The target is a GntR family transcriptional regulator from Burkholderiales.

Target sequence: MYIDSSSFPLVRMGYERDKAVPVDRLLEDFSALLARGQAFVFFSDGDMAQEERSPEERKQVVLWMKARRLELKSLVRALVHAEPDAQKRAEAEAFAQMFGKAWGYPMLLVASLEEAQQRARELLGSD

Starting nanobody, numbered sequentially along the chain: EVQLVESGGGVVQPGGSLRLSCVASRIDFREAFMAWYRQTPGNQRDWLATITSDGTPNYADSVKGRFTVSRDNAKNTVYLQMNSLRPEDTALYYCRDYILGYWGQGTLVTVSS

Predicted starting complex, target first:
């Protein structure tokens, strides 16, 4: 997993293995995004379950997000995740519904990356 | 250090019922999202049901209406009630911490006449 902020305030969360960064680097990049002090939207595609972090690394991310929940709520408008596989999207739907309560910003599931980018632009009011 | 232990598997006739249990230890169960999967030989694990920390269930179409997931936070336990069992439900059944990715060892369910 990695963060691509080159088109801020549209921020891609990527899962390509050849671009994956260590969890400490990921959390530093997250912290840098929050330090900008400006609202933004995450968008992503690919298989989040294919993320090969250990349970311990996943716990580290979860604990970091919980600790920063109020700041995340203030600056992150959403994570818009594209999942074209209907079964995988259904598997994640209950989690997505509760995501905002846990992390401070909503998770939205859509069927394509194009739809994810369109929803992200709408959330920022740049239509 | 995290353990998920499934139980309640066994042999049952078609049309019968079983209740599976999964006891979790050394996790924050009240905050956990729990899931049930099953696996037949030579195949990938198939998702069956997810239950959120506040008790909201979601089901795969293949089991909706026959299987019910529930949780008892006082016992750190998630359940799968399986009704109207069919021979194709024969599988090794696993529970999972959905977010952290821990798996149990599985419990075998055999549906045969």
């Amino acid at each position: 997993m990695y963060i691509d902020s080159s088109s801020f305030p549209l921020v891609r969360m990527g899962y390509e293995r050849d671009k994956a960064v260590p969890v400490d680097r990921l959390l530093e990049d997250f912290s840098a995004l929050l330090a900008r002090g400006q609202a933004f939207v995450f968008f992503s595609d690919g298989d989040m379950a294919q993320e090969e972090r250990s349970p311990e690394e996943r716990k580290q991310v979860v604990l970091w997000m919980k600790a920063r929940r109020l700041e995340l709520k203030s600056l992150v408008r959403a994570l818009v995740h594209a999942e074209p596989d209907a079964q995988k999207r259904a598997e994640a739907e209950a989690f997505a519904q509760m995501f905002g309560k846990a992390w401070g910003y909503p998770m939205l599931l859509v069927a394509s990356l194009e739809e994810a980018q369109q929803r992200a632009r709408e959330l920022l009011g740049s239509d | 250090e995290v353990q998920l232990v499934e139980s309640g598997g066994g042999v049952v006739q078609p049309g019968g019922s079983l209740r599976l249990s999964c006891v979790a230890s050394r996790i924050d169960f009240r905050e956990a999202f729990m899931a049930w999967y099953r696996q037949t030989p030579g195949n990938q694990r198939d998702w069956l049901a997810t239950i959120t920390s506040d008790g909201t269930p979601n089901y795969a179409d293949s089991v909706k209406g026959r299987f019910t997931v529930s949780r008892d936070n006082a016992k750190n336990t998630v359940y799968l009630q399986m009704n109207s069992l069919r021979p194709e439900d024969t599988a090794l059944y696993y529970c999972r911490d959905y977010i952290l990715g821990y798996w149990g060892q599985g419990t075998l369910v055999t549906v045969s006449s």

All structures and binding changes here come from computational predictions for each variant, and none is measured.

The first mutant is L100Y, in the binder's CDR3, where leucine rests against target R58 and K59. It underperforms the starting design in silico. No reliable pose emerges, so contacts cannot explain the loss, though a bulky ring may fit poorly in this version of the loop. The starting design remains the running best.

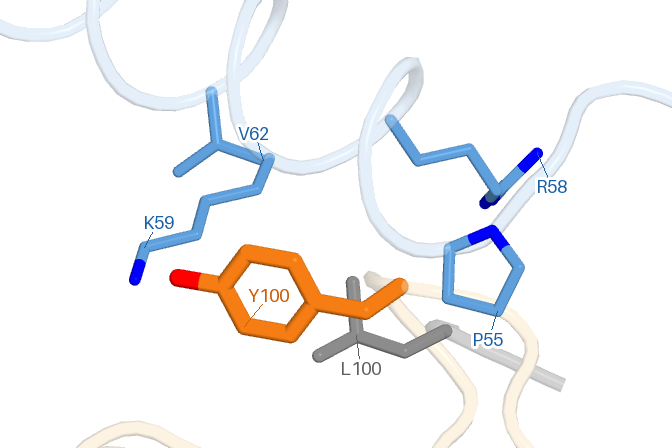
L100Y beside target R58, K59 and V62, with the old side chain gray, the new one orange and target residues blue. In every panel, a dashed line is a polar contact in that particular model; some don't hold up in repeat predictions, and the text doesn't count them.

Y98G+I99V changes two CDR3 residues that lie against target F95, with Y98 also touching target E91. The pair is predicted to be severely damaging, and the binder's placement becomes uncertain. Both replacements shrink side chains, which may leave too little nonpolar surface against the target helix.

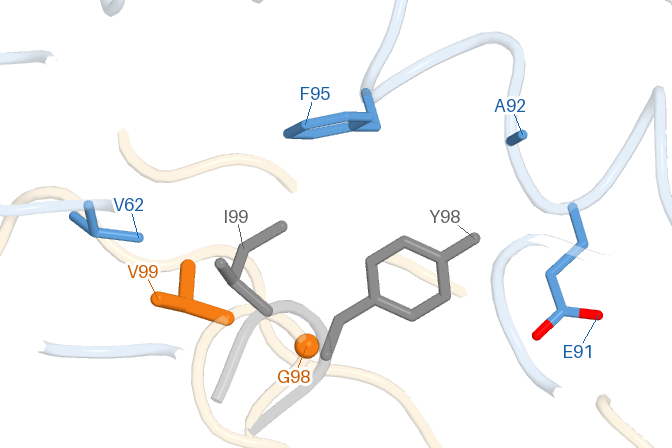
Y98G+I99V overlaid on the earlier pose, near target V62, E91 and F95.

Next comes F33L+Y98S+G101Y. In CDR1, F33 contacts target F95 and M98; in CDR3, Y98 meets target E91 and F95, while G101 grazes target R58. The mutant underperforms heavily in silico and has no dependable pose. Removing two rings from around target F95 is a plausible cause, but the three effects cannot be separated.

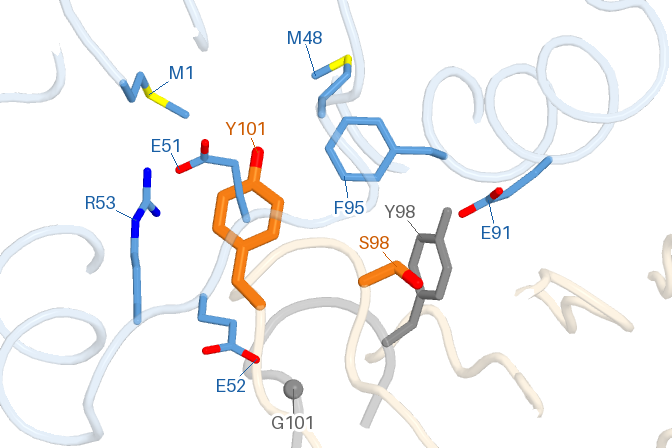
Y98S and G101Y, shown with target residues including R53, E91 and F95.

F33Y+Y102F adds a hydroxyl to the ring beside target F95 and M98, and removes one from the CDR3 ring resting on target P55. The prediction is strongly damaging, with no clear binding geometry. A polar group may be unwelcome among those nonpolar neighbors, although the lost hydroxyl could matter too.

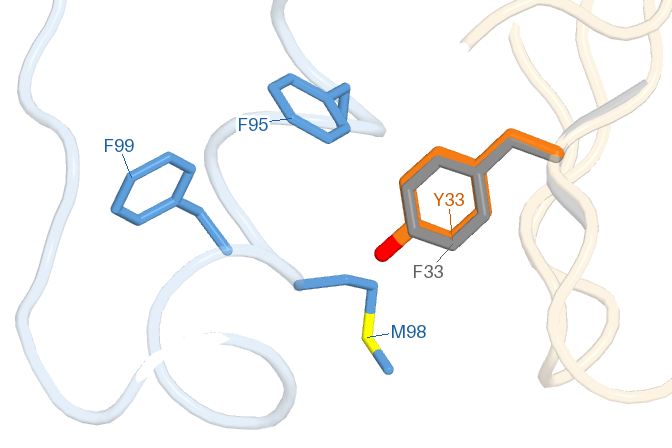
F33Y superposed on the earlier pose, beside target F95, M98 and F99.

In N58K+Y98E, charges replace a CDR2 asparagine that hydrogen-bonds to the backbone of target A90 and the tyrosine against target E91 and F95. This mutant underperforms by a wide margin in silico. Its pose is unresolved, but repulsion between the new glutamate and target E91 could contribute, as could losing the hydrogen bond.

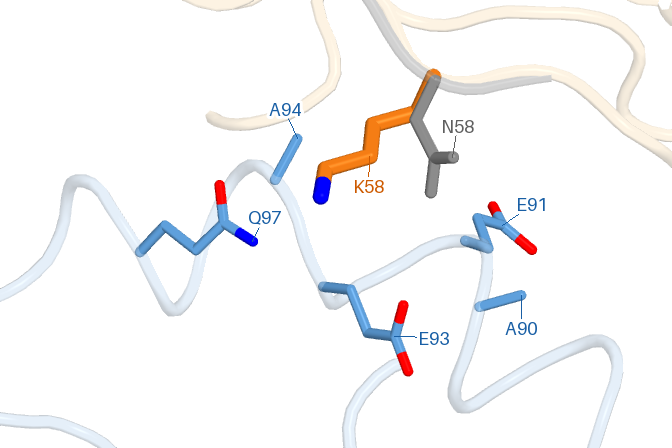
N58K on the earlier pose, near target A90, E93 and Q97.

T52S removes a methyl group from a CDR2 threonine that touches target A94 and M98. The replacement is predicted to be damaging, and the serine's contacts cannot be assigned with confidence. With the starting design's side chains around it, the methyl may supply useful packing.

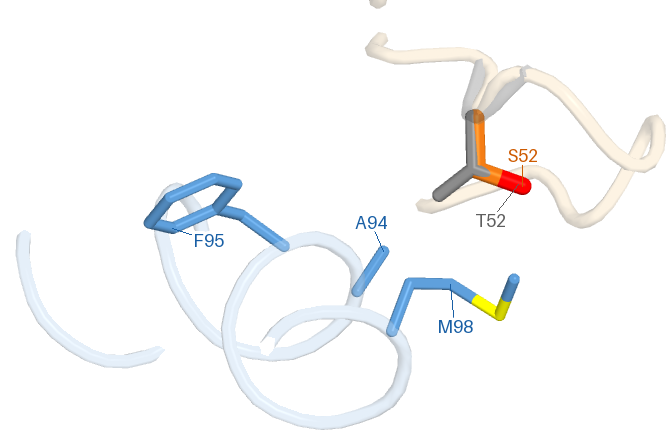
T52S overlaid on the earlier pose, with target A94, F95 and M98.

R96Y+I99F puts two aromatic rings into CDR3, where R96 sits near the likewise positive target R58 and I99 touches target F95. In silico, it underperforms sharply. There is no trustworthy pose to inspect; any relief of charge repulsion may be outweighed by the difficulty of fitting the rings.

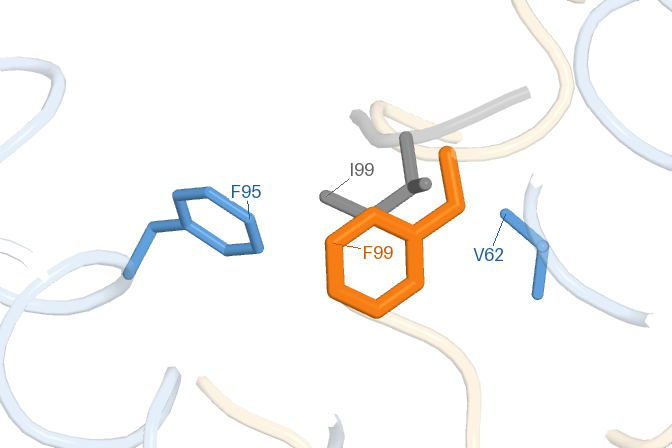
I99F placed on the earlier pose, near target V62 and F95.

T56I+Y98H+G101D alters the tyrosine against target E91 and F95 along with two peripheral residues: T56 in CDR2, which brushes target A94 and Q97, and G101, which skims target R58. The combination is predicted to be highly damaging and leaves the pose uncertain. The smaller, more polar histidine may cover target F95 less well, though either other replacement could be responsible.

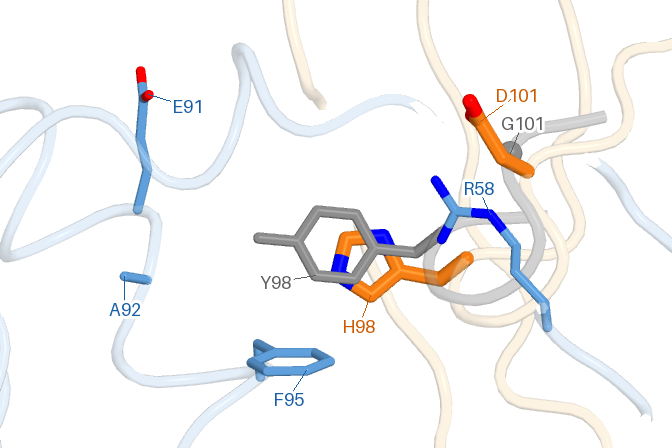
Y98H and G101D with target R58, E91 and F95.

I99M exchanges the branched CDR3 side chain on target F95 for a longer, flexible one. It is predicted to be tolerated, about level with the starting design, and is not carried forward. The pose shifts: M99 reaches target A102, binder F33 meets target K101 and A102, and binder T50 touches target M98. These gains may just offset the loss of the binder's E31 salt bridge to target K66, its Y37 hydrogen bond to target E91 and its F33 contact with target F95.

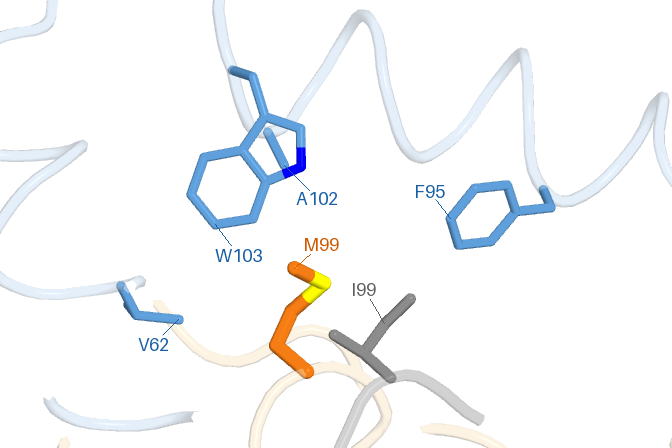
I99M among target V62, F95, A102 and W103.

Y98L+I99M+L100Y rewrites three consecutive CDR3 residues, which between them touch target E91, F95, R58 and K59. The mutant outperforms the starting design in silico and becomes the running best. In a shifted pose, all three hydrogen-bond through their backbones to target R58. L98 lies against target M98, M99 against target V62, M98 and W103, and Y100 against target K59 and V62. Binder E31 trades its salt bridge with target K66 for one with K101, binder F33 leaves target F95 and gains Q97, and binder T50 takes over from T52 on target A94. Since L100Y alone is unfavorable and I99M alone neutral, the gain probably depends on Y98L or on the combination, which may seat the loop on a nonpolar patch with its backbone facing the arginine.

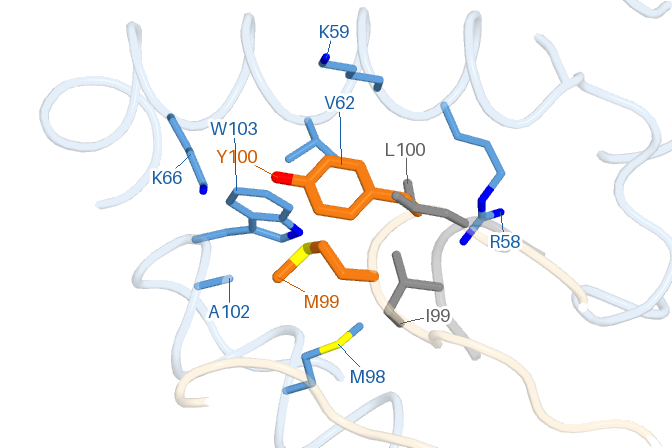
I99M and L100Y with target R58, K59, V62, M98 and W103.

On this background, F33A+L98Q+Y100L changes the ring touching target A94, Q97 and M98, the leucine on target M98 and the tyrosine on target K59 and V62. It greatly underperforms the running best in silico, with no credible pose. Giving up nonpolar surface at three sites together may be too costly, but no single replacement can be blamed.

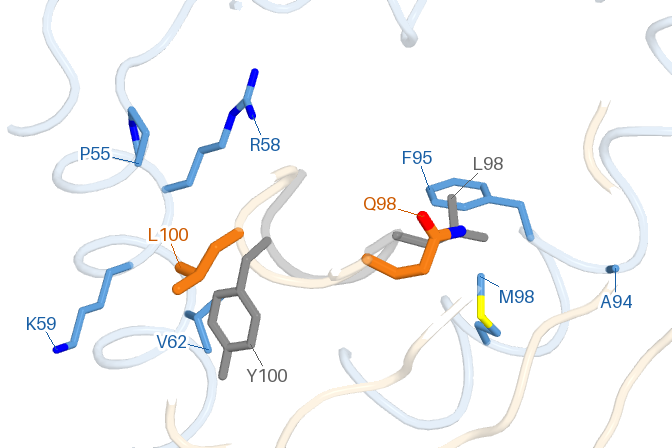
L98Q and Y100L near target R58, K59, V62 and M98.

L98D+G101P replaces the leucine that touches target M98 and bonds through its backbone to target R58, plus the glycine at the edge of that arginine. Predictions mark the pair as very damaging and do not settle on a pose. Aspartate probably suits a methionine neighbor poorly, and proline may distort the CDR3 backbone.

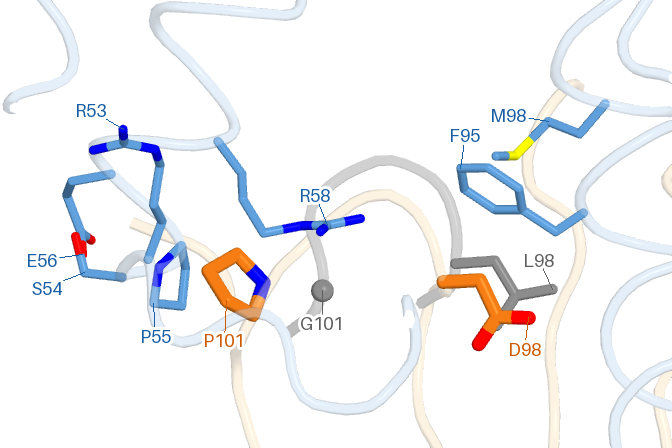
L98D+G101P superposed on the earlier pose, near target P55, R58 and M98.

F33V+T50V+N58D spans CDR1 and CDR2. F33 contacts target A94, Q97 and M98, T50 touches target A94, and N58 hydrogen-bonds to the backbone of target A90. The mutant underperforms markedly in silico, and its contacts are uncertain. One possible cause is that the aspartate side chain cannot donate a hydrogen bond and brings negative charge toward target E91 and E93.

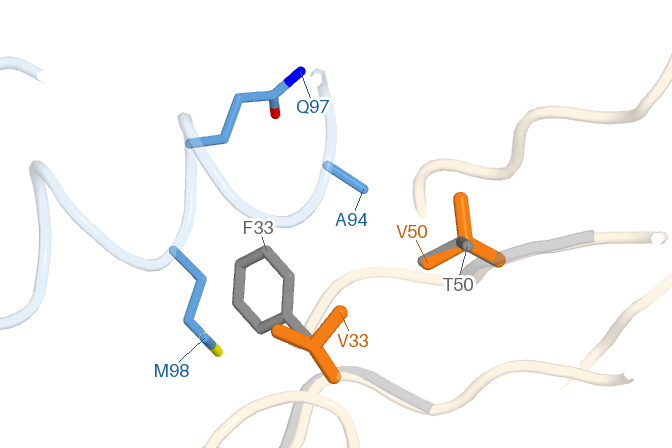
F33V and T50V on the earlier pose, beside target A94, Q97 and M98.

N58L+Y100Q exchanges the asparagine bonded to target A90 and the tyrosine lying on target K59 and V62. A strongly damaging effect is predicted, without a reliable placement of the binder. Leucine has no side-chain hydrogen-bonding group and glutamine lacks a broad ring, so either replacement could weaken an anchor.

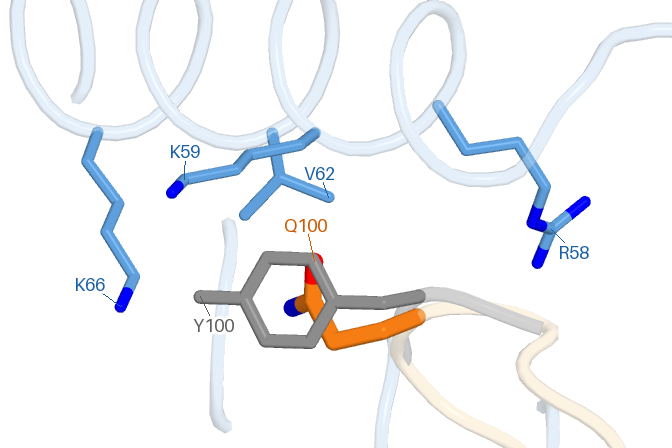
Y100Q overlaid on the earlier pose, with target R58, K59 and V62.

F33A+T52S trims the CDR1 ring on target A94, Q97 and M98 and the CDR2 threonine that now only brushes target Q97. The pair is predicted to be advantageous and joins the running best. Both small residues sit against target A94, and S52 hydrogen-bonds to target Q97. Binder D54 also bonds to target Q97, and framework D61 to target Q87. The binder gives up its E31 salt bridge and S53 hydrogen bond to target K101, along with L98's packing against target M98. Smaller side chains may let this face settle closer to the helix. Context seems to matter, since T52S alone hurts the starting design and F33A appears in an earlier losing mutant.

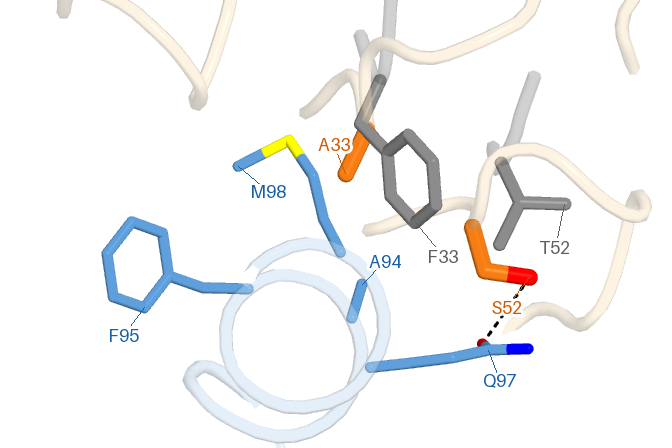
F33A+T52S facing target A94, F95, Q97 and M98.

M99L changes the CDR3 methionine nestled among target V62, M98 and W103. It underperforms in silico, so methionine stays. Leucine keeps target M98 and W103 but loses V62, suggesting that the shorter, branched chain cannot span the patch. In the framework, D61 loses a hydrogen bond and packing with target Q87, while W47 gains contact with that residue.

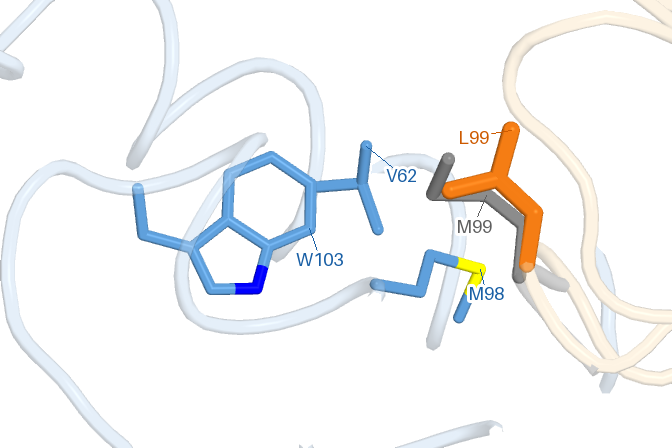
M99L with target V62, M98 and W103.

S53D places an acid in CDR2, where serine makes only glancing contact with target K101. This mutant outperforms the running best in silico and takes its place. D53 forms a salt bridge with target K101, and that charge pairing is the likely source of the gain.

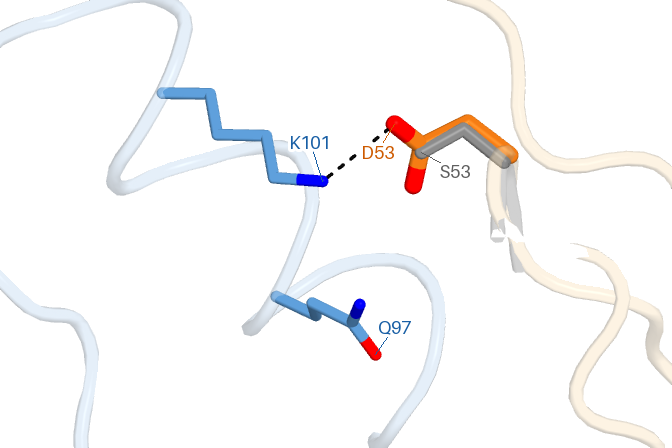
S53D beside target Q97 and K101.

D53V+Y100H replaces the aspartate paired with target K101 and the tyrosine against target K59 and V62. It is predicted to be severely damaging and is not kept. No convincing pose results, but valine cannot form the salt bridge, and histidine probably offers less nonpolar packing than tyrosine.

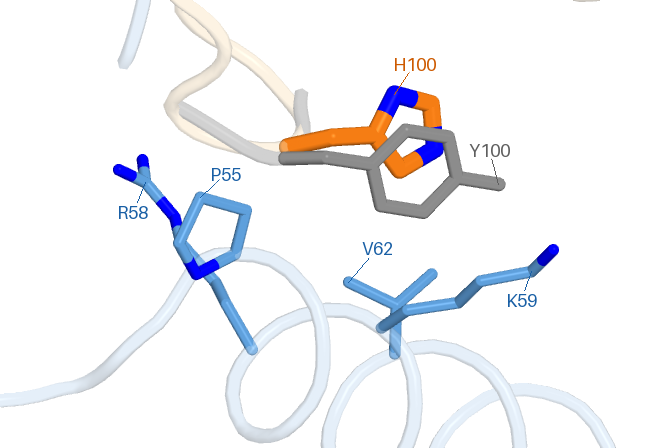
Y100H placed on the earlier pose, near target R58, K59 and V62.

The overall best is F33A+T52S+S53D+Y98L+I99M+L100Y. It far outperforms the starting design in silico, and its interface is predicted with moderate confidence.

Final sequence: EVQLVESGGGVVQPGGSLRLSCVASRIDFREAAMAWYRQTPGNQRDWLATISDDGTPNYADSVKGRFTVSRDNAKNTVYLQMNSLRPEDTALYYCRDLMYGYWGQGTLVTVSS

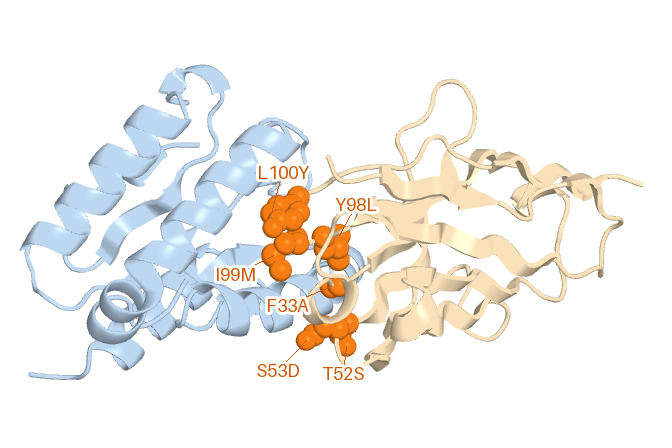
The whole final complex, with the target pale blue, the binder pale orange and side chains that differ from the start as orange spheres.

Against this target, the predictions favor a CDR3 with leucine at 98, whose backbone bonds to target R58, a long, flexible methionine at 99 on target V62 and M98, and tyrosine at 100 on target K59 and V62. With that loop in place, they favor small side chains at binder positions 33 and 52 together, facing target A94, and an aspartate at 53 to pair with target K101. Unchanged binder residues complete the modelled interface: Y37 and W47 around target E91, N58 at target A90 and E93, D54 at target Q97, D61 at target Q87, and Y102 at target P55 and E56.

The predictions disfavor shortening binder M99 to leucine. They also argue against glycine, polar or acidic residues at 98, giving up tyrosine at 100 once the loop is remodelled, and replacing N58 or D53, although these cautions rest on mutants with several replacements. Neighboring positions are best judged together, since a replacement predicted to be damaging alone can belong to an advantageous combination.